# Nanobody mutations against a TfoX C-terminal domain-containing protein

The target was the TfoX C-terminal domain-containing protein from Gimesia: MAADALQDSIPIEKLRNLGPKSAHWLQQVGIRTCGDLKQTGAVAAYLLVKQQQTRCSLNLLYALQGALTGVHWNQLTEKTRQQLRAEARSE

The starting nanobody, numbered sequentially along the chain as the target is: QVQLVESGGGVVQTGDSLMLSCTVSGHTFKRAVIGWFRQTPRKQREFVAAIDWTDGSTIYGNSVKGRFTVSRDNAKNMVYLRMNSLKPEDTAVYFCAVGPAVGNRAGEPIMYIYWGQGTQVTVSS

Every structure described here, and every verdict on a mutation, was inferred from a structure prediction model, and nothing was measured.

1. The first step was F29I, in CDR1, the first of the nanobody's binding loops. It was computed to be favorable, and it became the running best. In the starting design, the binder's Phe29 packed on the target's Ala44. Ile29 made only light contact around the target's Gln39, Thr40 and Ala44, but its neighbors did more: the backbones of the binder's Lys30 and Arg31 both hydrogen-bonded with the backbone of the target's Gln39, and Lys30 also packed against that residue. In CDR3, the long third loop, some contacts were given up, including a backbone hydrogen bond from Ala101 to Gln39. One plausible reading is that isoleucine, smaller than phenylalanine, let CDR1 settle closer to the target.

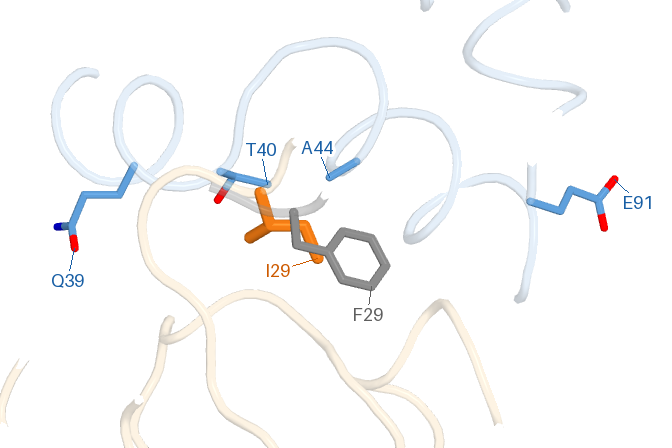
Close-up of F29I, with the old side chain in gray, the new one in orange and the target's Gln39, Thr40, Ala44 and Glu91 in blue. The close-ups each come from a single predicted structure, whose polar contacts are dashed; the discussion ignores those that don't recur across predictions.

2. Next came G103R, in CDR3, tried on the design carrying Ile29. Predicted affinity was far lower, so the running best stayed as it was. The binder's Gly103 had sat near the target's Gly30, making only slight contact. With Arg103 in its place, the model could not settle on a reliable placement of the nanobody, so there were no new contacts worth interpreting. Glycine has no side chain and arginine has a long, charged one, so crowding is a reasonable suspicion here.

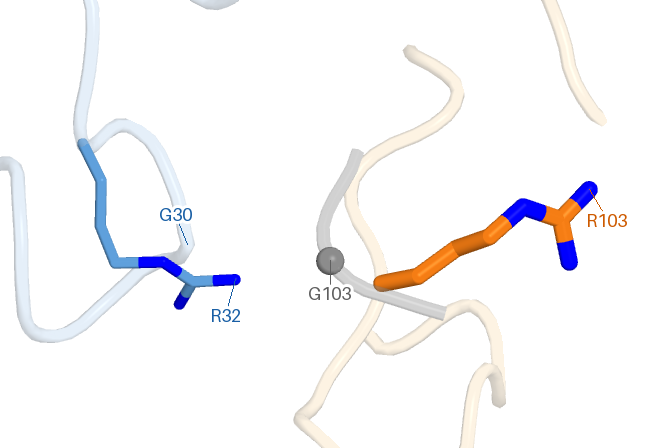
Close-up of G103R, with the variant laid onto the earlier design's pose and the target's Gly30 and Arg32 drawn.

3. The third step was R105I, also in CDR3. The modelled interface deteriorated badly, and the mutation was dropped. The side chain of the binder's Arg105 had hydrogen-bonded to the backbone of the target's Gln28. Ile105 held no lasting contact with the target at all, and the backbone pairing between the binder's Lys30 and the target's Gln39 disappeared too. Isoleucine's side chain is purely hydrocarbon, which probably suits this spot poorly.

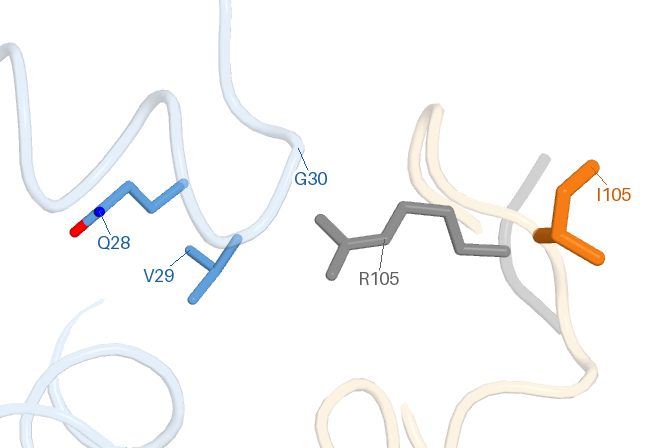
Close-up of R105I, with the target's Gln28, Val29 and Gly30 drawn.

4. Then P100G, near the start of CDR3. The variant was predicted to bind much more weakly, and the running best was unchanged. The binder's Pro100 had packed on the target's Thr40 and Leu48. For Gly100 the model gave no placement it could stand behind. Glycine brings no side chain to pack with, and losing that small nonpolar surface likely hurt.

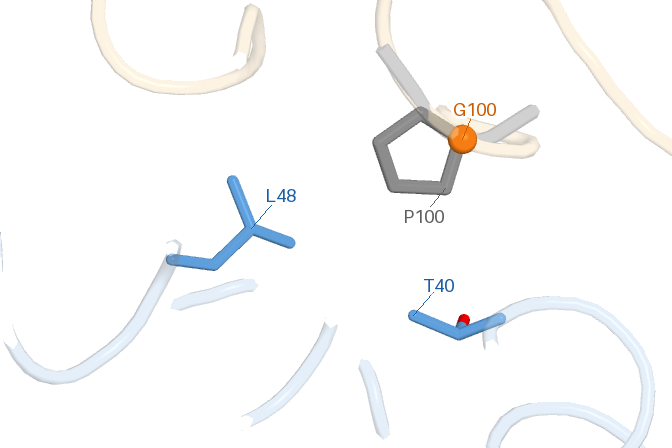
Close-up of P100G, with the variant laid onto the earlier design's pose and the target's Thr40 and Leu48 drawn.

5. I110L, further along CDR3, was the fifth step. Computed binding was essentially unchanged, so the mutation was not carried forward. The backbone of the binder's residue 110 hydrogen-bonded to the target's Gln51 with either side chain in place. What went missing was the packing of Ile110 on the target's Gln52. Isoleucine and leucine are equally greasy and have the same number of atoms, which may be why the exchange cost so little.

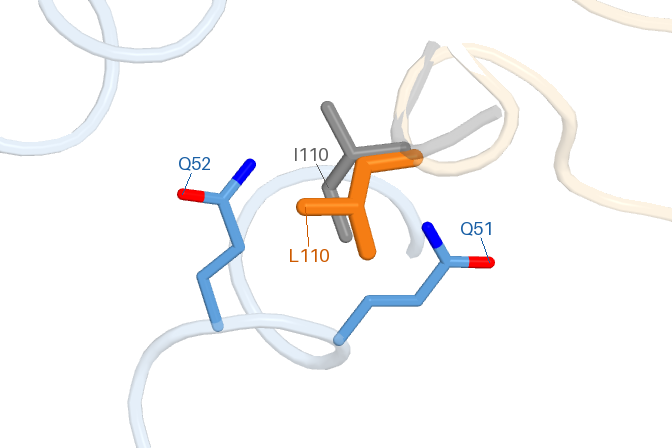
Close-up of I110L, with the target's Gln51 and Gln52 drawn.

6. The sixth step was Y112W, two residues along. It was computed to be strongly unfavorable, and the running best held. Tyr112 of the binder had only brushed the target's Leu48 and Gln51. Trp112 gained a backbone hydrogen bond to Gln51, which looks like progress until we see that the whole nanobody had moved. The binder's Lys30 now met the target's Glu87, and its Pro100 reached the target's Ala44, while the CDR1 contacts with the target's Gln39 were lost. Tryptophan is bulkier than tyrosine, and that extra size may have pushed the loop out of place.

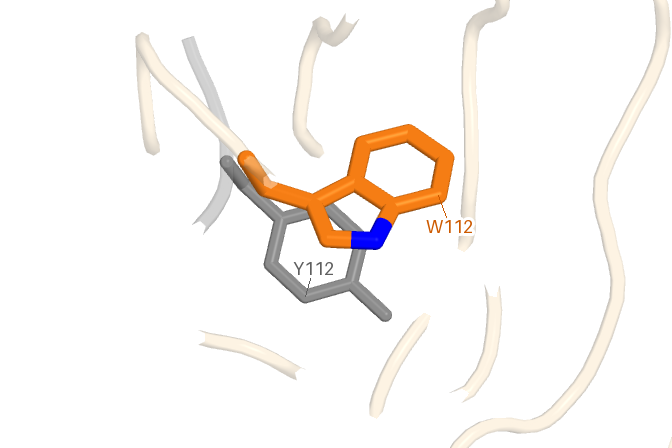
Close-up of Y112W, where no target residue is close enough to be drawn.

7. Two CDR3 mutations arrived together in this step, P100R and Y114N. Predicted affinity was far lower, and neither was kept. Pro100 had packed on the target's Thr40 and Leu48, and the binder's Tyr114 on the target's Leu47 and Glu91. With both replaced, the model offered no trustworthy docking. Arginine is a long, charged substitute for a compact nonpolar residue, and asparagine lacks tyrosine's ring, so either change could have done harm; the pair does not tell us which did.

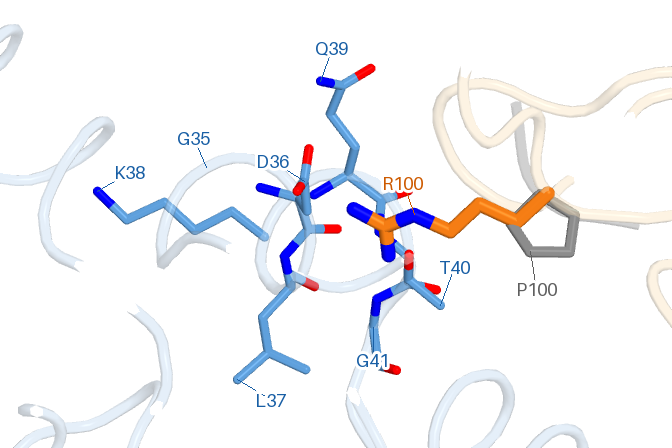
Close-up of P100R, with the variant laid onto the earlier design's pose and the target's Gly35 to Gly41 drawn.

8. I113F, late in CDR3, was the eighth step. The modelled interface became much worse, and the running best stayed put. Here is a useful puzzle: Phe113 packed on the target's Ala44, Leu47 and Leu48, exactly the residues Ile113 had touched. The difference lay elsewhere. The nanobody shifted, giving up its CDR1 contacts with the target's Gln39 and picking up others, such as a hydrogen bond from the side chain of the binder's Arg105 to the backbone of the target's Gly30. The larger aromatic ring was perhaps accommodated only by moving everything around it.

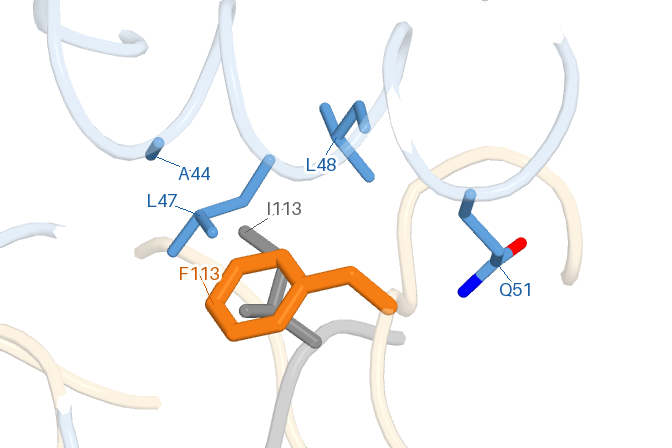
Close-up of I113F, with the target's Ala44, Leu47, Leu48 and Gln51 drawn.

9. The ninth step was A101K, beside Pro100 in CDR3. The variant was predicted to bind more tightly, and it became the running best, now carrying Ile29 and Lys101. Ala101 had touched the target's Gln39 only lightly; Lys101 hydrogen-bonded to it through its backbone. The binder's Arg105 also began packing on the target's Val29. Against that, the CDR1 backbone pairing with Gln39 was lost. Since the new bond came from the backbone, the contacts do not show what lysine's own side chain contributed.

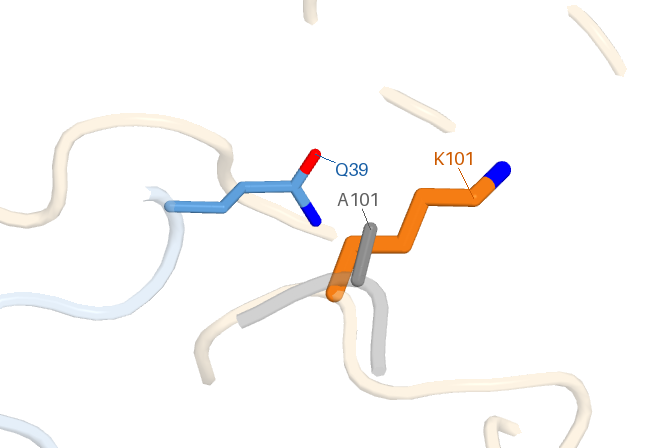
Close-up of A101K, with the target's Gln39 drawn.

10. G103R returned in the tenth step, this time on the design with Lys101. Computed binding went down sharply, and the running best did not change. In this background Gly103 had no lasting contact with the target to lose. Even so, Arg103 left the model without a dependable pose. As before, a long charged side chain where there had been none is the likeliest trouble.

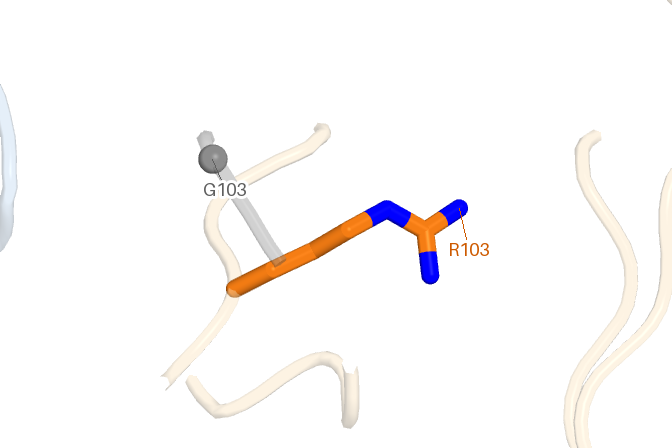
Close-up of G103R, with the variant laid onto the earlier design's pose and no target residue close enough to be drawn.

11. M111V followed, in the middle of the CDR3 contact region. It was computed to be unfavorable, and methionine stayed. The binder's Met111 had packed on the target's Val29. Val111 merely grazed Val29 and Leu48. The binder's Ile110 did pick up packing on Val29, but its Arg105 lost both its hydrogen bond to the backbone of the target's Gln28 and its own packing on Val29. Valine is shorter than methionine and probably could not fill the same space.

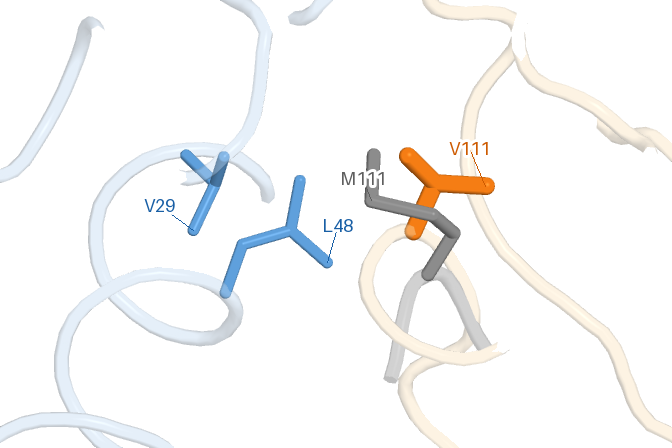
Close-up of M111V, with the target's Val29 and Leu48 drawn.

12. The twelfth step paired Y112T with Y114W. The modelled interface deteriorated, and the running best was kept. At position 112 the backbone hydrogen bond to the target's Gln51 survived the change. Position 114 was altered more: Tyr114 had packed on the target's Glu91 and hydrogen-bonded to both its backbone and its side chain, whereas Trp114 packed on the target's Leu47 instead. Tryptophan lacks tyrosine's hydroxyl group, which could account for the lost polar contacts. Still, the two mutations were not separated, so neither can be blamed alone.

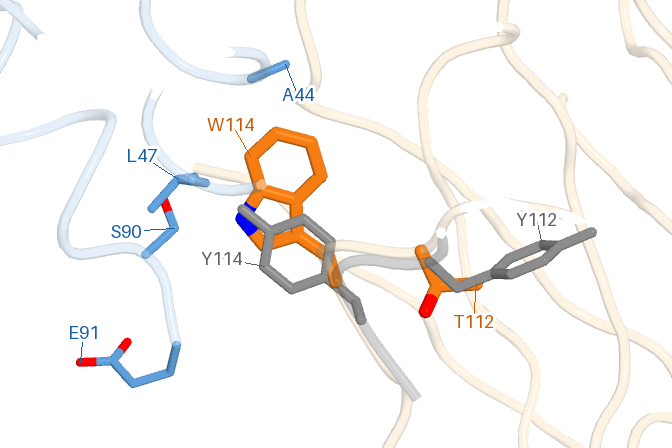
Close-up of Y114W and Y112T, with the target's Ala44, Leu47, Ser90 and Glu91 drawn.

13. Then came P100G together with I110G. The pair was predicted to bind far more weakly, and it was discarded. In the running best, Pro100 packed on the target's Thr40, Ala44 and Leu48, while Ile110 packed on the target's Gln52 and bonded through its backbone to Gln51. With two glycines, no convincing placement emerged. Both mutations removed nonpolar side chains, a likely source of trouble. P100G had already done badly alone in an earlier background, but the share owed to I110G remains unknown.

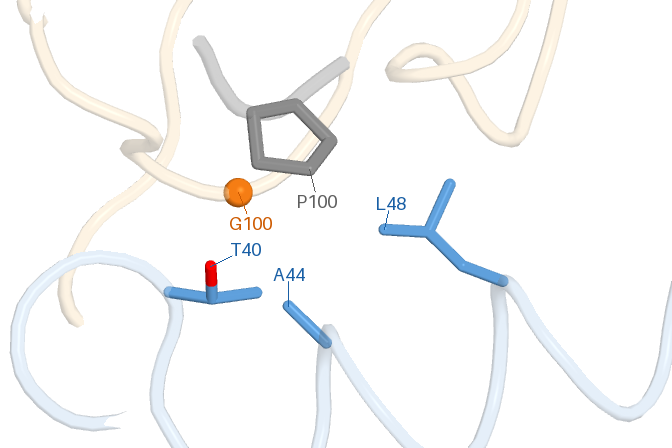
Close-up of P100G, with the target's Thr40, Ala44 and Leu48 drawn.

14. K30T in CDR1 and P100D in CDR3 made up the fourteenth step. Predicted affinity was much lower, and the running best stood. Lys30 had been only lightly engaged with the target's Lys38 and Gln39, while Pro100 had its usual packing on Thr40, Ala44 and Leu48. The model was not sure where the double mutant would sit. Aspartate puts a negative charge where a nonpolar residue had been, an awkward exchange beside Ala44 and Leu48, though K30T cannot be cleared of a part in it.

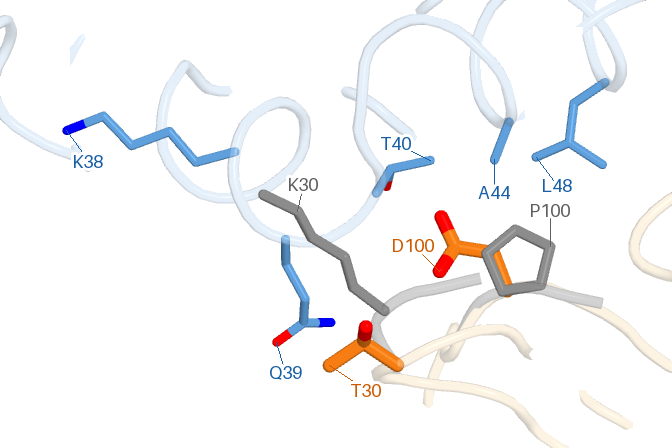
Close-up of P100D and K30T, with the variant laid onto the earlier design's pose and the target's Lys38, Gln39, Thr40, Ala44 and Leu48 drawn.

15. The next step joined R105I to Y114Q. The modelled interface was much poorer, and both mutations were left behind. Gln114 kept packing on the target's Glu91 and kept a side-chain hydrogen bond to its backbone, losing only the bond to the Glu91 side chain. Ile105 lost more: both the hydrogen bond to the backbone of the target's Gln28 and the packing on Val29. R105I had also failed alone, so a greasy residue there is a natural suspect, but this pair does not settle the matter.

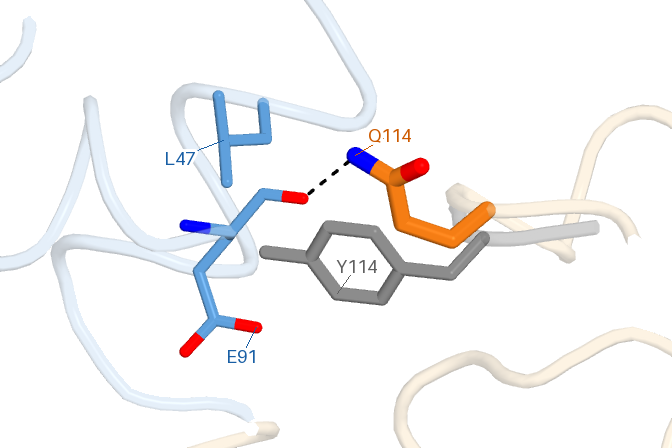
Close-up of Y114Q, with the target's Leu47 and Glu91 drawn.

16. P100W was the sixteenth step, a single mutation. It was computed to be highly unfavorable, and proline remained. Pro100's packing on the target's Thr40, Ala44 and Leu48 was replaced by no pose the model could support. Tryptophan is nonpolar, so greasiness alone was evidently not enough; its much larger size is the probable obstacle.

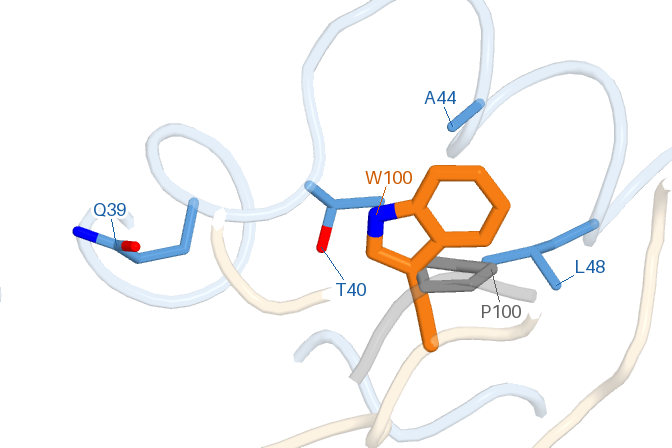
Close-up of P100W, with the target's Gln39, Thr40, Ala44 and Leu48 drawn.

17. M111F came seventeenth. Computed binding went down, and the running best was retained. Phe111 still packed on the target's Val29, as Met111 had. Around it, however, the backbone bond from the binder's Lys101 to the target's Gln39 was lost, along with the bond from the side chain of Arg105 to the backbone of Gln28. Arg105 now lay near the target's Arg32, and two positive charges close together may well have added to the cost.

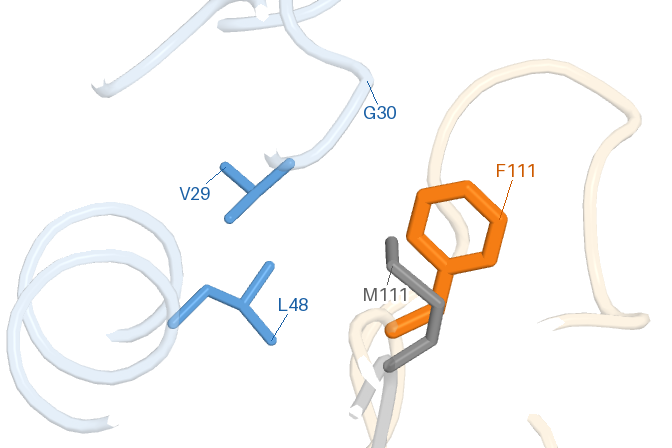
Close-up of M111F, with the target's Val29, Gly30 and Leu48 drawn.

18. The eighteenth step combined R105N and I113V, both in CDR3. The modelled interface improved, and the pair joined Ile29 and Lys101 in the running best. Asn105 made no lasting contact with the target, so the contacts of Arg105 with Gln28 and Val29 were gone. Val113 still packed on the target's Leu47 and Leu48, though no longer on Ala44. Meanwhile, CDR1 drew in: the binder's Thr28 bonded through its backbone to the target's Glu87, Ile29 packed on Ala44, and the backbone of Lys30 paired with that of Gln39. Both new side chains are smaller than the old ones, which may have allowed this, but the credit cannot be divided between them.

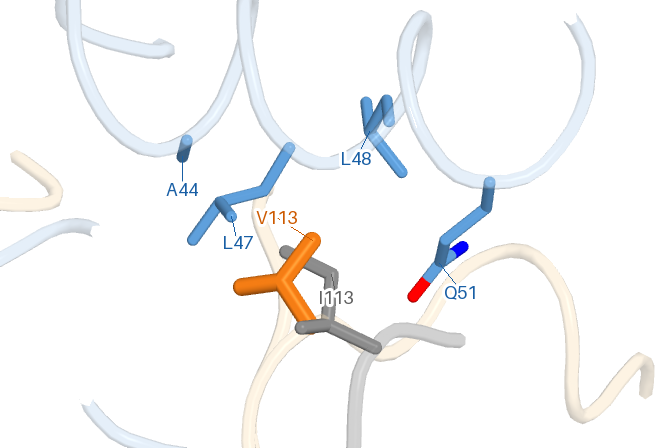
Close-up of I113V, with the target's Ala44, Leu47, Leu48 and Gln51 drawn.

That design, with F29I, A101K, R105N and I113V, was the overall best, and its predicted affinity was far higher than that of the starting nanobody: QVQLVESGGGVVQTGDSLMLSCTVSGHTIKRAVIGWFRQTPRKQREFVAAIDWTDGSTIYGNSVKGRFTVSRDNAKNMVYLRMNSLKPEDTAVYFCAVGPKVGNNAGEPIMYVYWGQGTQVTVSS

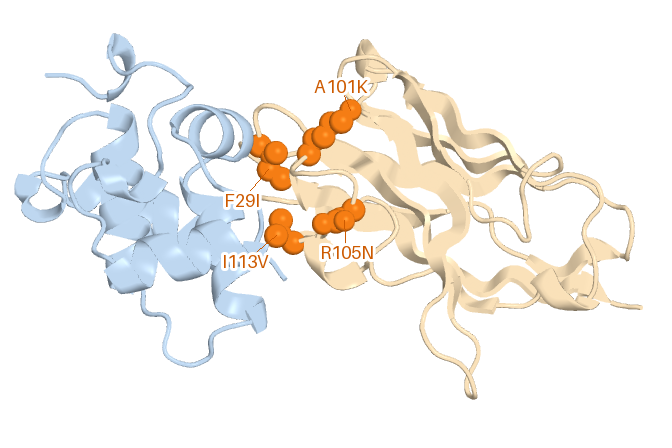
The whole final complex, with the target in pale blue, the binder in pale orange and the side chains that differ from the start as orange spheres.

So what does this target want from a binder? The predictions favor a compact, mostly nonpolar CDR3 surface against the target's Thr40, Ala44, Leu47 and Leu48. Position 100 was the strictest: proline packed there, and every design that replaced it did far worse. Glycine and tryptophan failed alone; arginine and aspartate failed only in company, so their evidence is weaker. At position 113, a branched, medium-sized residue is favored. Isoleucine and valine both served, although valine was tested only alongside R105N, and phenylalanine was too much.

Methionine is favored at 111, where both shorter valine and aromatic phenylalanine did worse. At 110, isoleucine and leucine were nearly interchangeable, with the backbone bonding to the target's Gln51. Tyrosine is the safer choice at 112, where tryptophan failed alone, and at 114, where it met the target's C-terminal end around Glu87 to Glu91. The replacements at 114 all came with other mutations, so that advice is tentative.

In CDR1, isoleucine is favored over phenylalanine at 29, and in the final model it packed on Ala44. Beside it, the backbones of Lys30 and Arg31 paired with Gln39, while Thr28 bonded to Glu87. The pairing with Gln39 came and went among the improved designs, so it looks helpful rather than essential.

Two more positions deserve care. Lysine is favored over alanine at 101, for reasons the contacts leave open. At 105, avoid isoleucine; arginine and asparagine are both polar and both appeared in good designs, so direct contact there seems dispensable. Above all, the predictions advise against arginine at Gly103, which failed in two backgrounds, and against bulk or charge in place of Pro100.